# Side-chain swaps in a nanobody against a Nitrospirota protein

The target is a restriction endonuclease domain-containing protein from Nitrospirota, and the sequence used may cover just one domain. Its site combines a helix face, several strands and neighboring loops.

Target sequence: MSTITREAGIQTLHDQVVSLVAQRWAKTVPSKVTINTDAERTRWAASDRSYPDVVGWSLSAGRNTIEWIAEVETEESLSEPDTQSRWREDAVLGVPFYLFVPKGHRETAQKLAAITGVTLNCVYEYFFLNATFQLS

Starting nanobody: DVQLVESGGGLVQPGGSLRLSCAASGDTSRILRMGWYRQAPGKQRELVATIASNGNTNYADSVKGRFTISRDNAKNTVYLQMNSLRPEDTAVYYCNAIRISSEADPSEYWGQGTLVTVSS

Backbone model:
């Protein structure tokens, strides 16, 4: 398993988007929502090496049951050779899997998921309009 | 918007069975999950069971092994099969749905509730 390495400014954008997605969904989705932009960790059932960017936890089945996950990509990470393997490892969790990509990259991401053999629940685009975070 | 209508509640003896139904109508695309909650008099509403868009299910410990949630996608209907009912299962049962729009905005929807009474 490989870790994506990003330029400092791109890492800041990635982590900012992860936090904004988590905050928006935590307001309404009745799950405990955690993120993995720092030392926060969520483990595979079969591996301890992959941490989805956003994890939604079930409130009813005990605190360690993952209900859904999301990944945030940048223009750069969509081009990275190990993105497919990261998505495959996330998909092993067997839960609804959401993807957030920069504006204009939805179709690229959908094609990549199809090639990778990963089923995504939805692919959303993110962008900033008048400094306001937007999803579409 | 999504409209949820429950049915199937009623009076049943301990040890008996009931099947609840929740029919969803309106904009039922992009539902993340549906589920059942219940609320007994004087208690907080609690989650009973959920079924995710991919078919994954989760259950509260108190109902595991006795209740089964299922979905008929063609009818946009979710079911709760309740077996081995106990007096403690007496509550108003509510259907719930979480929908995430094409703009990634989550919304939560509730039915009106259906009463289940378990008593001899």
């Amino acid at each position: 398993m490989s870790t994506i390495t990003r330029e400092a400014g791109i890492q800041t954008l990635h982590d900012q988007v992860v936090s904004l997605v988590a905050q928006r969904w935590a307001k309404t989705v009745p799950s405990k929502v955690t993120i993995n932009t720092d030392a926060e960790r969520t483990r595979w059932a079969a591996s301890d090496r992959s941490y989805p960017d956003v994890v939604g936890w079930s409130l009813s089945a005990g605190r360690n049951t993952i209900e859904w996950i999301a990944e945030v990509e940048t223009e750069e990470s969509l081009s990275e050779p190990d993105t497919q393997s990261r998505w495959r490892e996330d998909a092993v969790l067997g839960v609804p899997f959401y993807l957030f990509v920069p504006k204009g990259h939805r179709e690229t991401a959908q094609k990549l998921a199809a090639i990778t053999g990963v089923t995504l629940n939805c692919v959303y685009e993110y962008f900033f309009l008048n400094a306001t975070f937007q999803l579409s | 918007d999504v409209q949820l209508v429950e049915s199937g509640g009623g009076l049943v003896q301990p040890g008996g069975s009931l099947r609840l139904s929740c029919a969803a109508s309106g904009d039922t695309s992009r539902i993340l999950r549906m589920g059942w909650y219940r609320q007994a008099p004087g208690k907080q509403r609690e989650l009973v069971a959920t079924i995710a868009s991919n078919g994954n299910t989760n259950y509260a410990d108190s109902v595991k092994g006795r209740f089964t949630i299922s979905r008929d996608n063609a009818k946009n209907t979710v079911y709760l099969q309740m077996n081995s009912l106990r007096p403690e299962d007496t509550a108003v049962y509510y259907c719930n749905a979480i929908r995430i729009s094409s703009e990634a905005d989550p919304s939560e929807y509730w039915g009106q509730g259906t009463l289940v009474t378990v008593s001899s």

Residues are numbered sequentially along each chain, without an antibody numbering scheme. All structures and effects come from computed assessments of the interface, and none from experiment. Each mutant is built from and compared with the parent, the best design up to that point.

## The CDR3 tip

The first mutant carries A104K. Binder A104 rests against target W25, Y124 and L135, and its backbone hydrogen-bonds to W25. Computed binding goes down sharply, and no reliable complex emerges. A long, charged lysine probably fits poorly in this largely nonpolar niche.

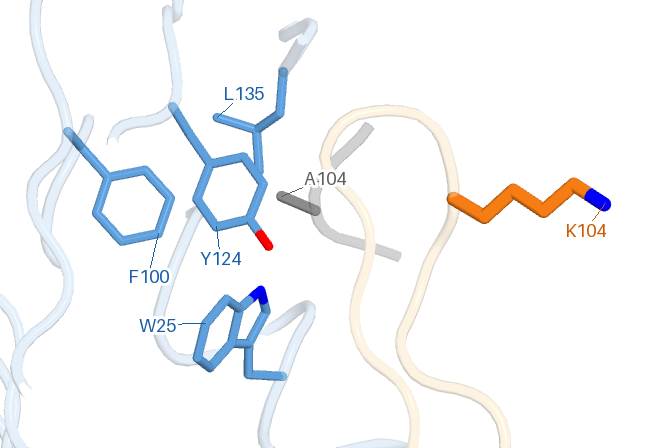
A104K overlaid on the parent's pose near target W25, Y124 and L135, with the old side chain gray, the new one orange and target residues blue. These views use one predicted model apiece and draw its polar contacts as dashes; a bond that most other predictions lack is treated as absent in the text.

A104G instead removes the methyl group that sits in that niche. The swap is predicted to be harmless but no real gain, so the parent stays. Glycine keeps the backbone bond to W25, while its nonpolar contacts lapse, as does that of binder A52 with target P96. The methyl appears dispensable.

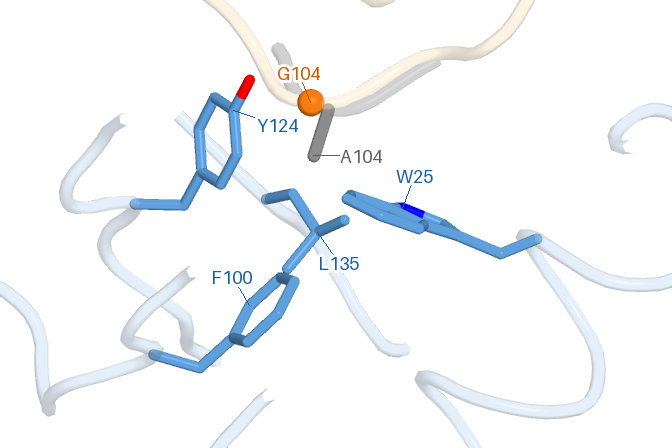
A104G beside target W25, Y124 and L135.

## Contacts across the three loops

L32G is paired with N54I. In CDR1, L32 lies against target W68, P96 and Y98; in CDR2, N54 touches P96 and hydrogen-bonds to the backbone of target G94. The pair is predicted to be very harmful, leaving no dependable binding mode. Either the lost nonpolar bulk or the lost amide could be responsible.

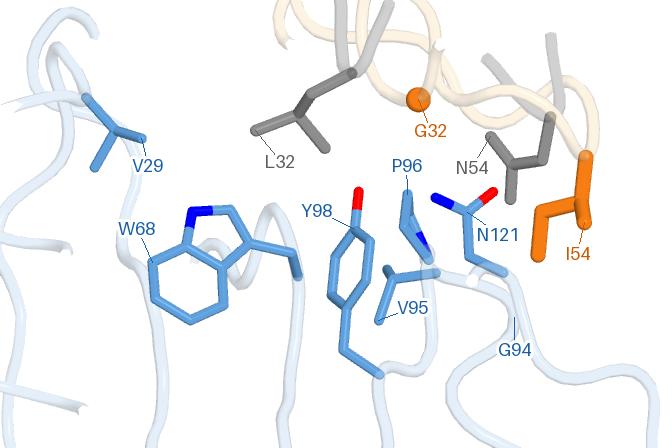
L32G and N54I near target W68, G94, P96 and Y98.

The next mutant combines I98N and P106W in CDR3, where I98 meets target P30 and P106 sits against target W25, T28 and V29. Computed binding falls steeply, and the nanobody cannot be placed with confidence. Asparagine may suit the proline surface poorly, or tryptophan may crowd the helix.

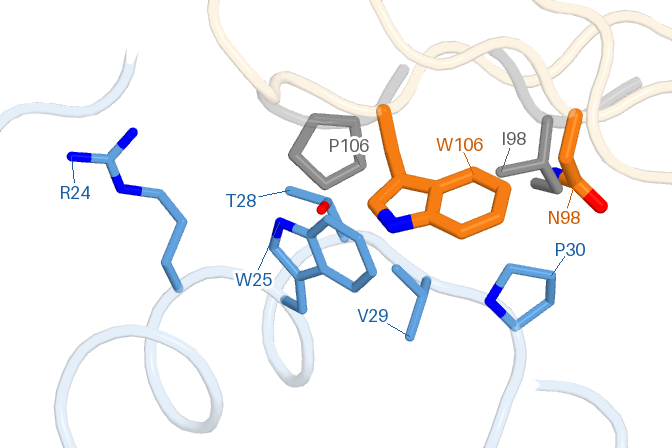
I98N and P106W near target W25, T28, V29 and P30.

L32G returns with N56G, removing both the leucine on the target's W68 patch and a side chain that hydrogen-bonds to the target G94 backbone. Computed binding drops far below the parent's, with no credible arrangement. Both glycines give up contacts and may loosen their loops, so the cause is unresolved.

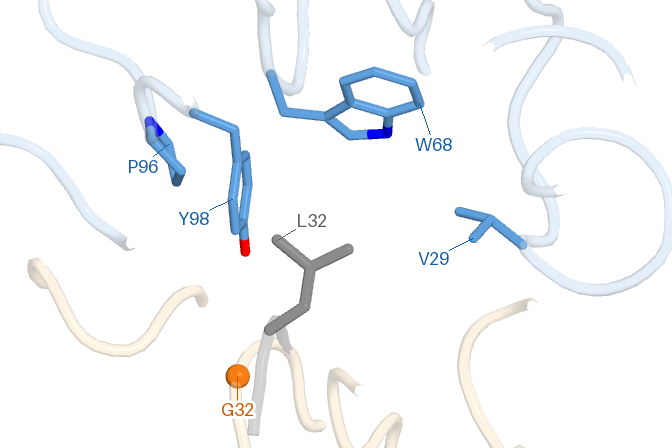
L32G overlaid on the parent's pose near target W68, P96 and Y98.

I98N is then combined with I100L, changing the isoleucines that contact target P30 and W25, respectively. Together they are predicted to be strongly harmful. The nanobody moves: N98 only grazes target T28 and V29, while L100 meets W25, W68 and Y98 and bonds through its backbone to Y124. New contacts form with target P30, I66 and C122, but those of binder L47, A52 and S53 with target S60, P96 and N121 disappear. The new arrangement apparently fails to repay those losses.

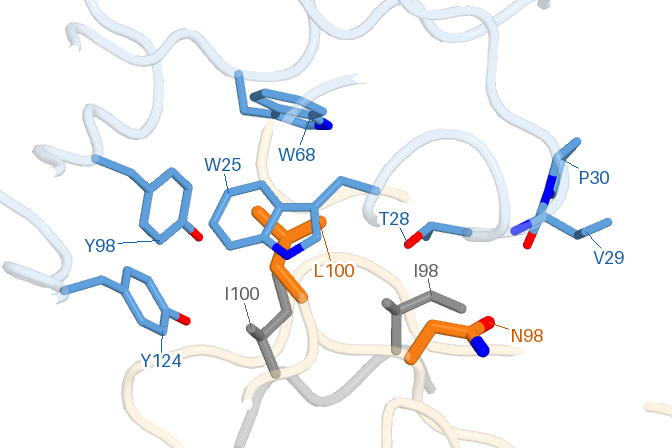
I98N and I100L among target W25, P30, W68, Y98 and Y124.

S102Y and E103L alter peripheral residues: S102 brushes target Y124 and S136, and E103 brushes R24, L135 and S136. Computed binding goes down heavily, and no trustworthy complex forms. Such light contacts do not explain the loss, though added bulk or an altered loop shape might.

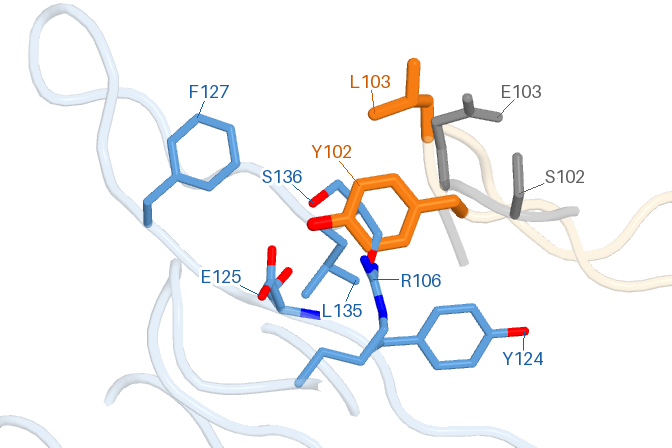
S102Y and E103L overlaid on the parent's pose near target Y124, L135 and S136.

## CDR1 and the CDR3 rim

L32S changes only the leucine facing target W68, P96 and Y98. This swap is predicted to be very harmful, and the binding mode becomes uncertain. Small, polar serine presumably cannot cover the aromatic patch, which suggests that L32G could account for both of the earlier losses involving it.

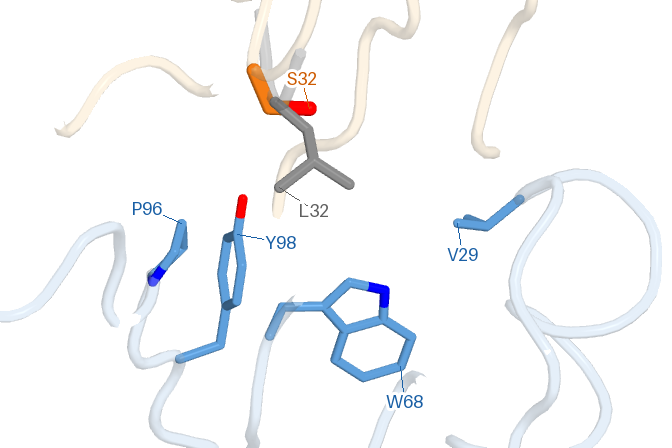
L32S overlaid on the parent's pose near target W68, P96 and Y98.

L32M swaps the same leucine, accompanied by E103R at the glutamate loosely adjoining target R24, L135 and S136. Computed binding goes up, and this mutant becomes the parent. M32 retains W68 and Y98 and reaches target W25 and V29 in place of P96. R103 remains peripheral, and binder L47 loses target S60. Flexible methionine may fill the patch better, but neither swap is tested alone.

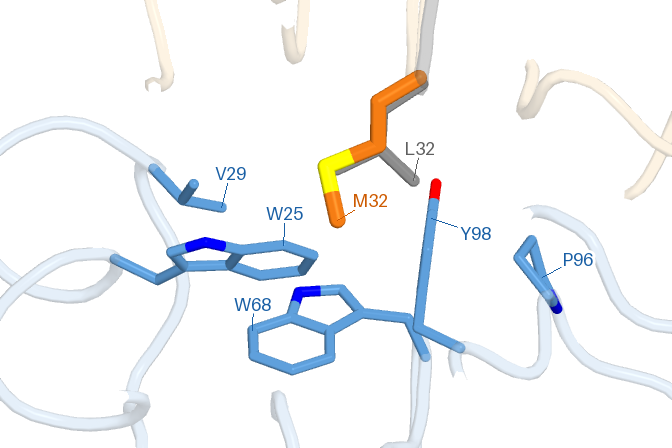
L32M among target W25, V29, W68, P96 and Y98.

E108W replaces a CDR3 glutamate that skims target T28 and P30. Computed binding declines sharply. Tryptophan nonetheless lies against P30 and hydrogen-bonds to the T28 backbone, so the contacts do not explain the result.

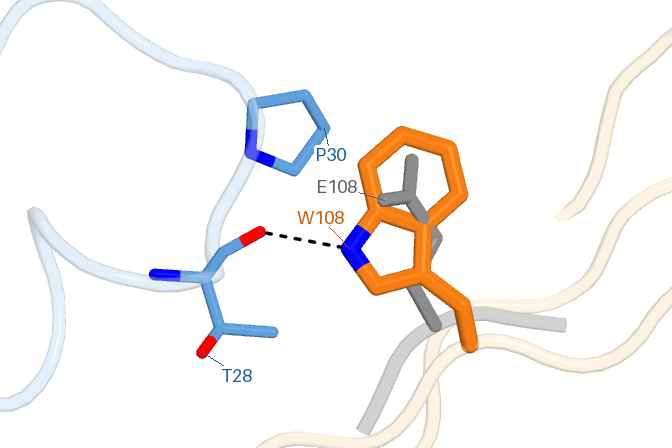
E108W beside target T28 and P30.

R33V removes an arginine that forms a salt bridge with target E67 and a hydrogen bond to the target P30 backbone. The predicted harm is large. Valine makes no lasting contact with the target, probably because it lacks both the reach and the charge.

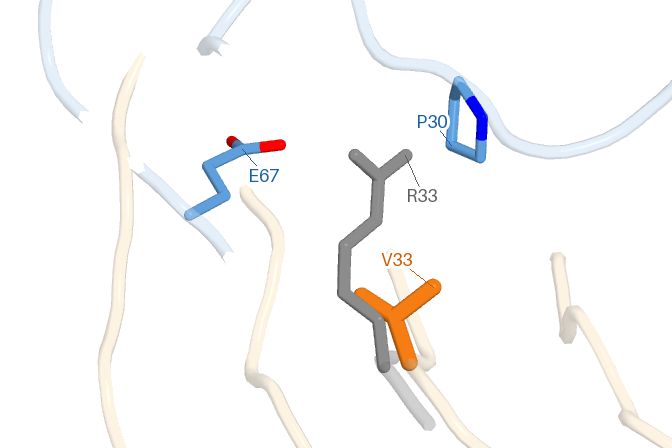
R33V near target P30 and E67.

A104G is now tried in the parent carrying M32 and R103, where the alanine touches target Y124 and L135 and bonds through its backbone to W25. Here it is predicted to be helpful and is carried forward. The W25 bond persists, binder I100 gains target Y124, and R103 settles against target S136, although binder S101 loses its backbone bond to Y124. Glycine may let the loop resettle in a way that pays off only with the altered neighbors, since the same swap was neutral earlier.

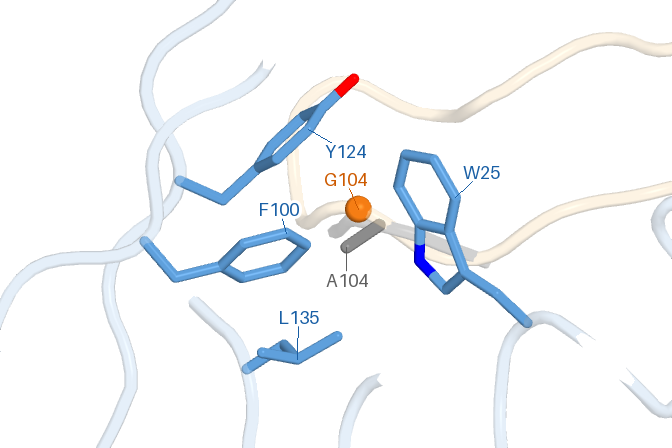
A104G near target W25, Y124 and L135.

## CDR2 and the surface around target E67

T50H changes a threonine that lies at the edge of contact with target E67. Computed binding rises, making this mutant the parent. Histidine rests against E67 and hydrogen-bonds to target S58. Its larger, polar ring seems to span a gap that threonine leaves open.

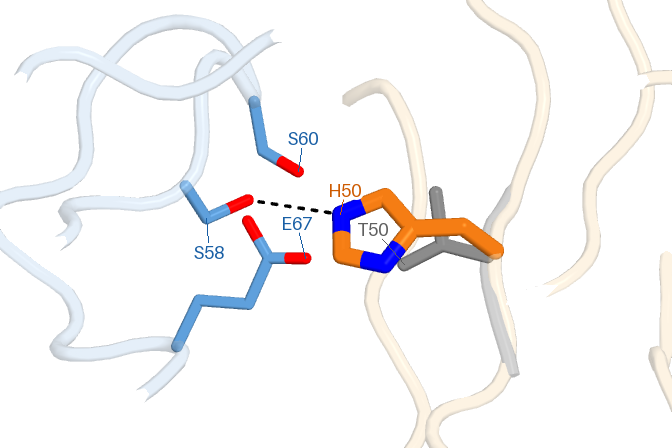
T50H beside target S58, S60 and E67.

R33Y is paired with A52R. R33 contacts target P30 and forms the salt bridge to E67, whereas A52 only grazes target P96. The combination is predicted to be highly harmful. R52 takes over the salt bridge, Y33 touches target V29 and P30 and hydrogen-bonds to S31 and E67, and binder N58 bonds to target S58 and S60. However, H50 trades S58 and E67 for P30, and binder S53 loses target N121. Relocating the charge may disrupt CDR2, though the two swaps cannot be separated.

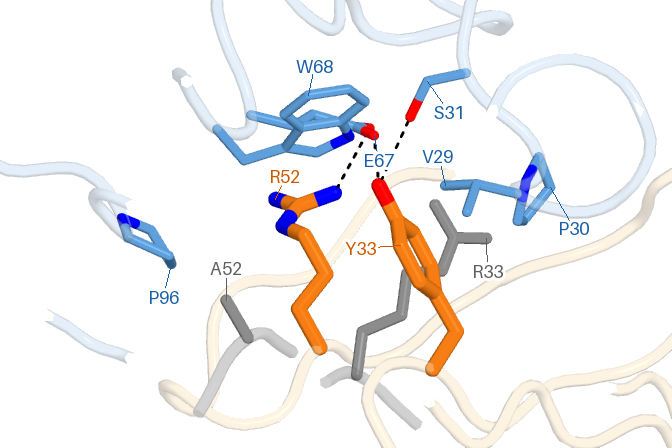
R33Y and A52R near target P30, S31, E67 and P96.

## The helix face and aromatic patch

P106R replaces the proline nestled against target W25, T28 and V29. Computed binding goes down steeply, with no convincing placement. Proline likely supplies a compact nonpolar surface and loop rigidity, which arginine lacks, as did the tryptophan tried earlier.

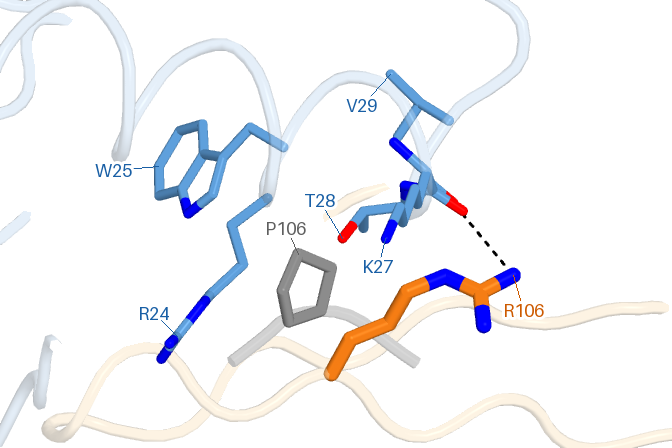
P106R near target R24, W25, T28 and V29.

M32I comes with E108D. M32 spans target W25, V29, W68 and Y98, while E108 lightly touches T28 and P30. The pair is predicted to be severely harmful, and the complex is poorly defined. Branching near the backbone may keep isoleucine from fitting the patch, but the shorter acid could also contribute.

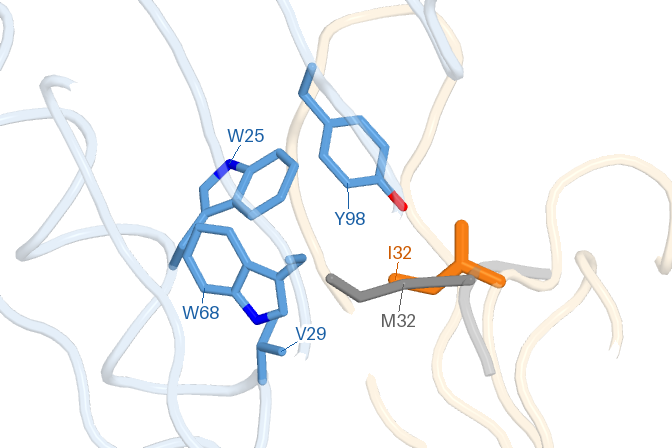
M32I among target W25, V29, W68 and Y98.

I100D swaps the isoleucine lying against target W25 and Y124. Computed binding falls far below the parent's, and no reliable binding mode remains. Burying a carboxylate against these rings would cost hydration and forfeit nonpolar contact.

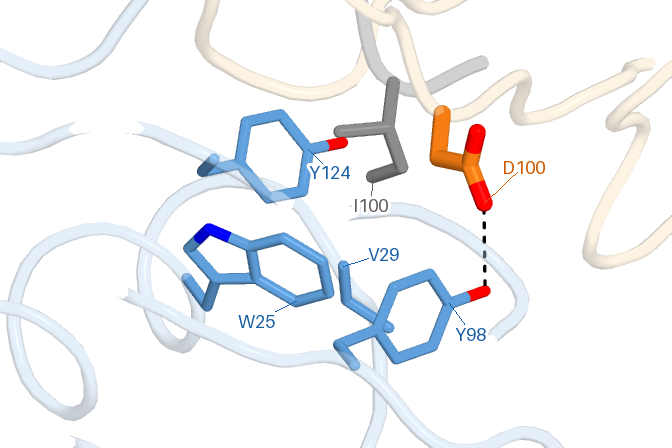
I100D near target W25, V29, Y98 and Y124.

## What the predictions favor

The best design carries L32M, T50H, E103R and A104G. Its interface is modelled with confidence, and its computed binding is far above that of the starting nanobody.

Best design: DVQLVESGGGLVQPGGSLRLSCAASGDTSRIMRMGWYRQAPGKQRELVAHIASNGNTNYADSVKGRFTISRDNAKNTVYLQMNSLRPEDTAVYYCNAIRISSRGDPSEYWGQGTLVTVSS

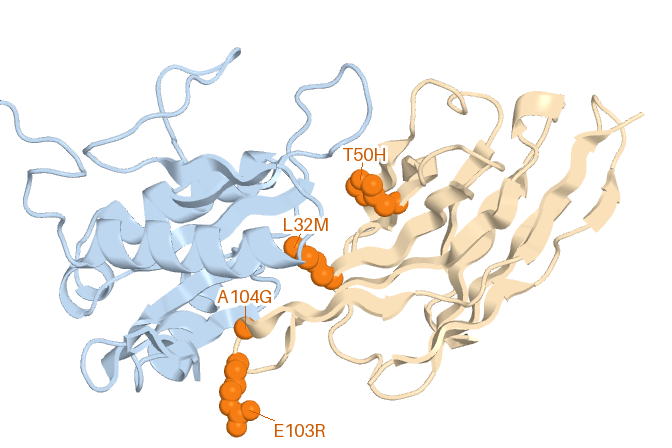
The whole final complex, with the target pale blue, the binder pale orange and side chains that differ from the start as orange spheres.

The predictions favor nonpolar coverage of target W25, V29, W68, Y98 and Y124, using methionine or leucine at binder position 32, isoleucine at 100 and proline at 106, with I98 against target P30. Position 104 is best kept small, with its backbone bonded to W25; glycine helps in the design that has M32 and R103.

Around this core, the models favor arginine at binder position 33 for target E67 and histidine at 50 for target S58 and E67. The best design also retains polar links from binder S53 to target N121, N54 and N56 to the G94 backbone, and D105 to R24, none tested alone. Framework D61 pairs with target R63, although binder K64 places a like charge nearby.

Swaps to avoid, on these predictions, include charged residues at 100, 104 or 106, a small residue at 32, tryptophan at 108 and removal of R33. Extra contacts are not enough by themselves, since several mutants gain them while computed binding goes down.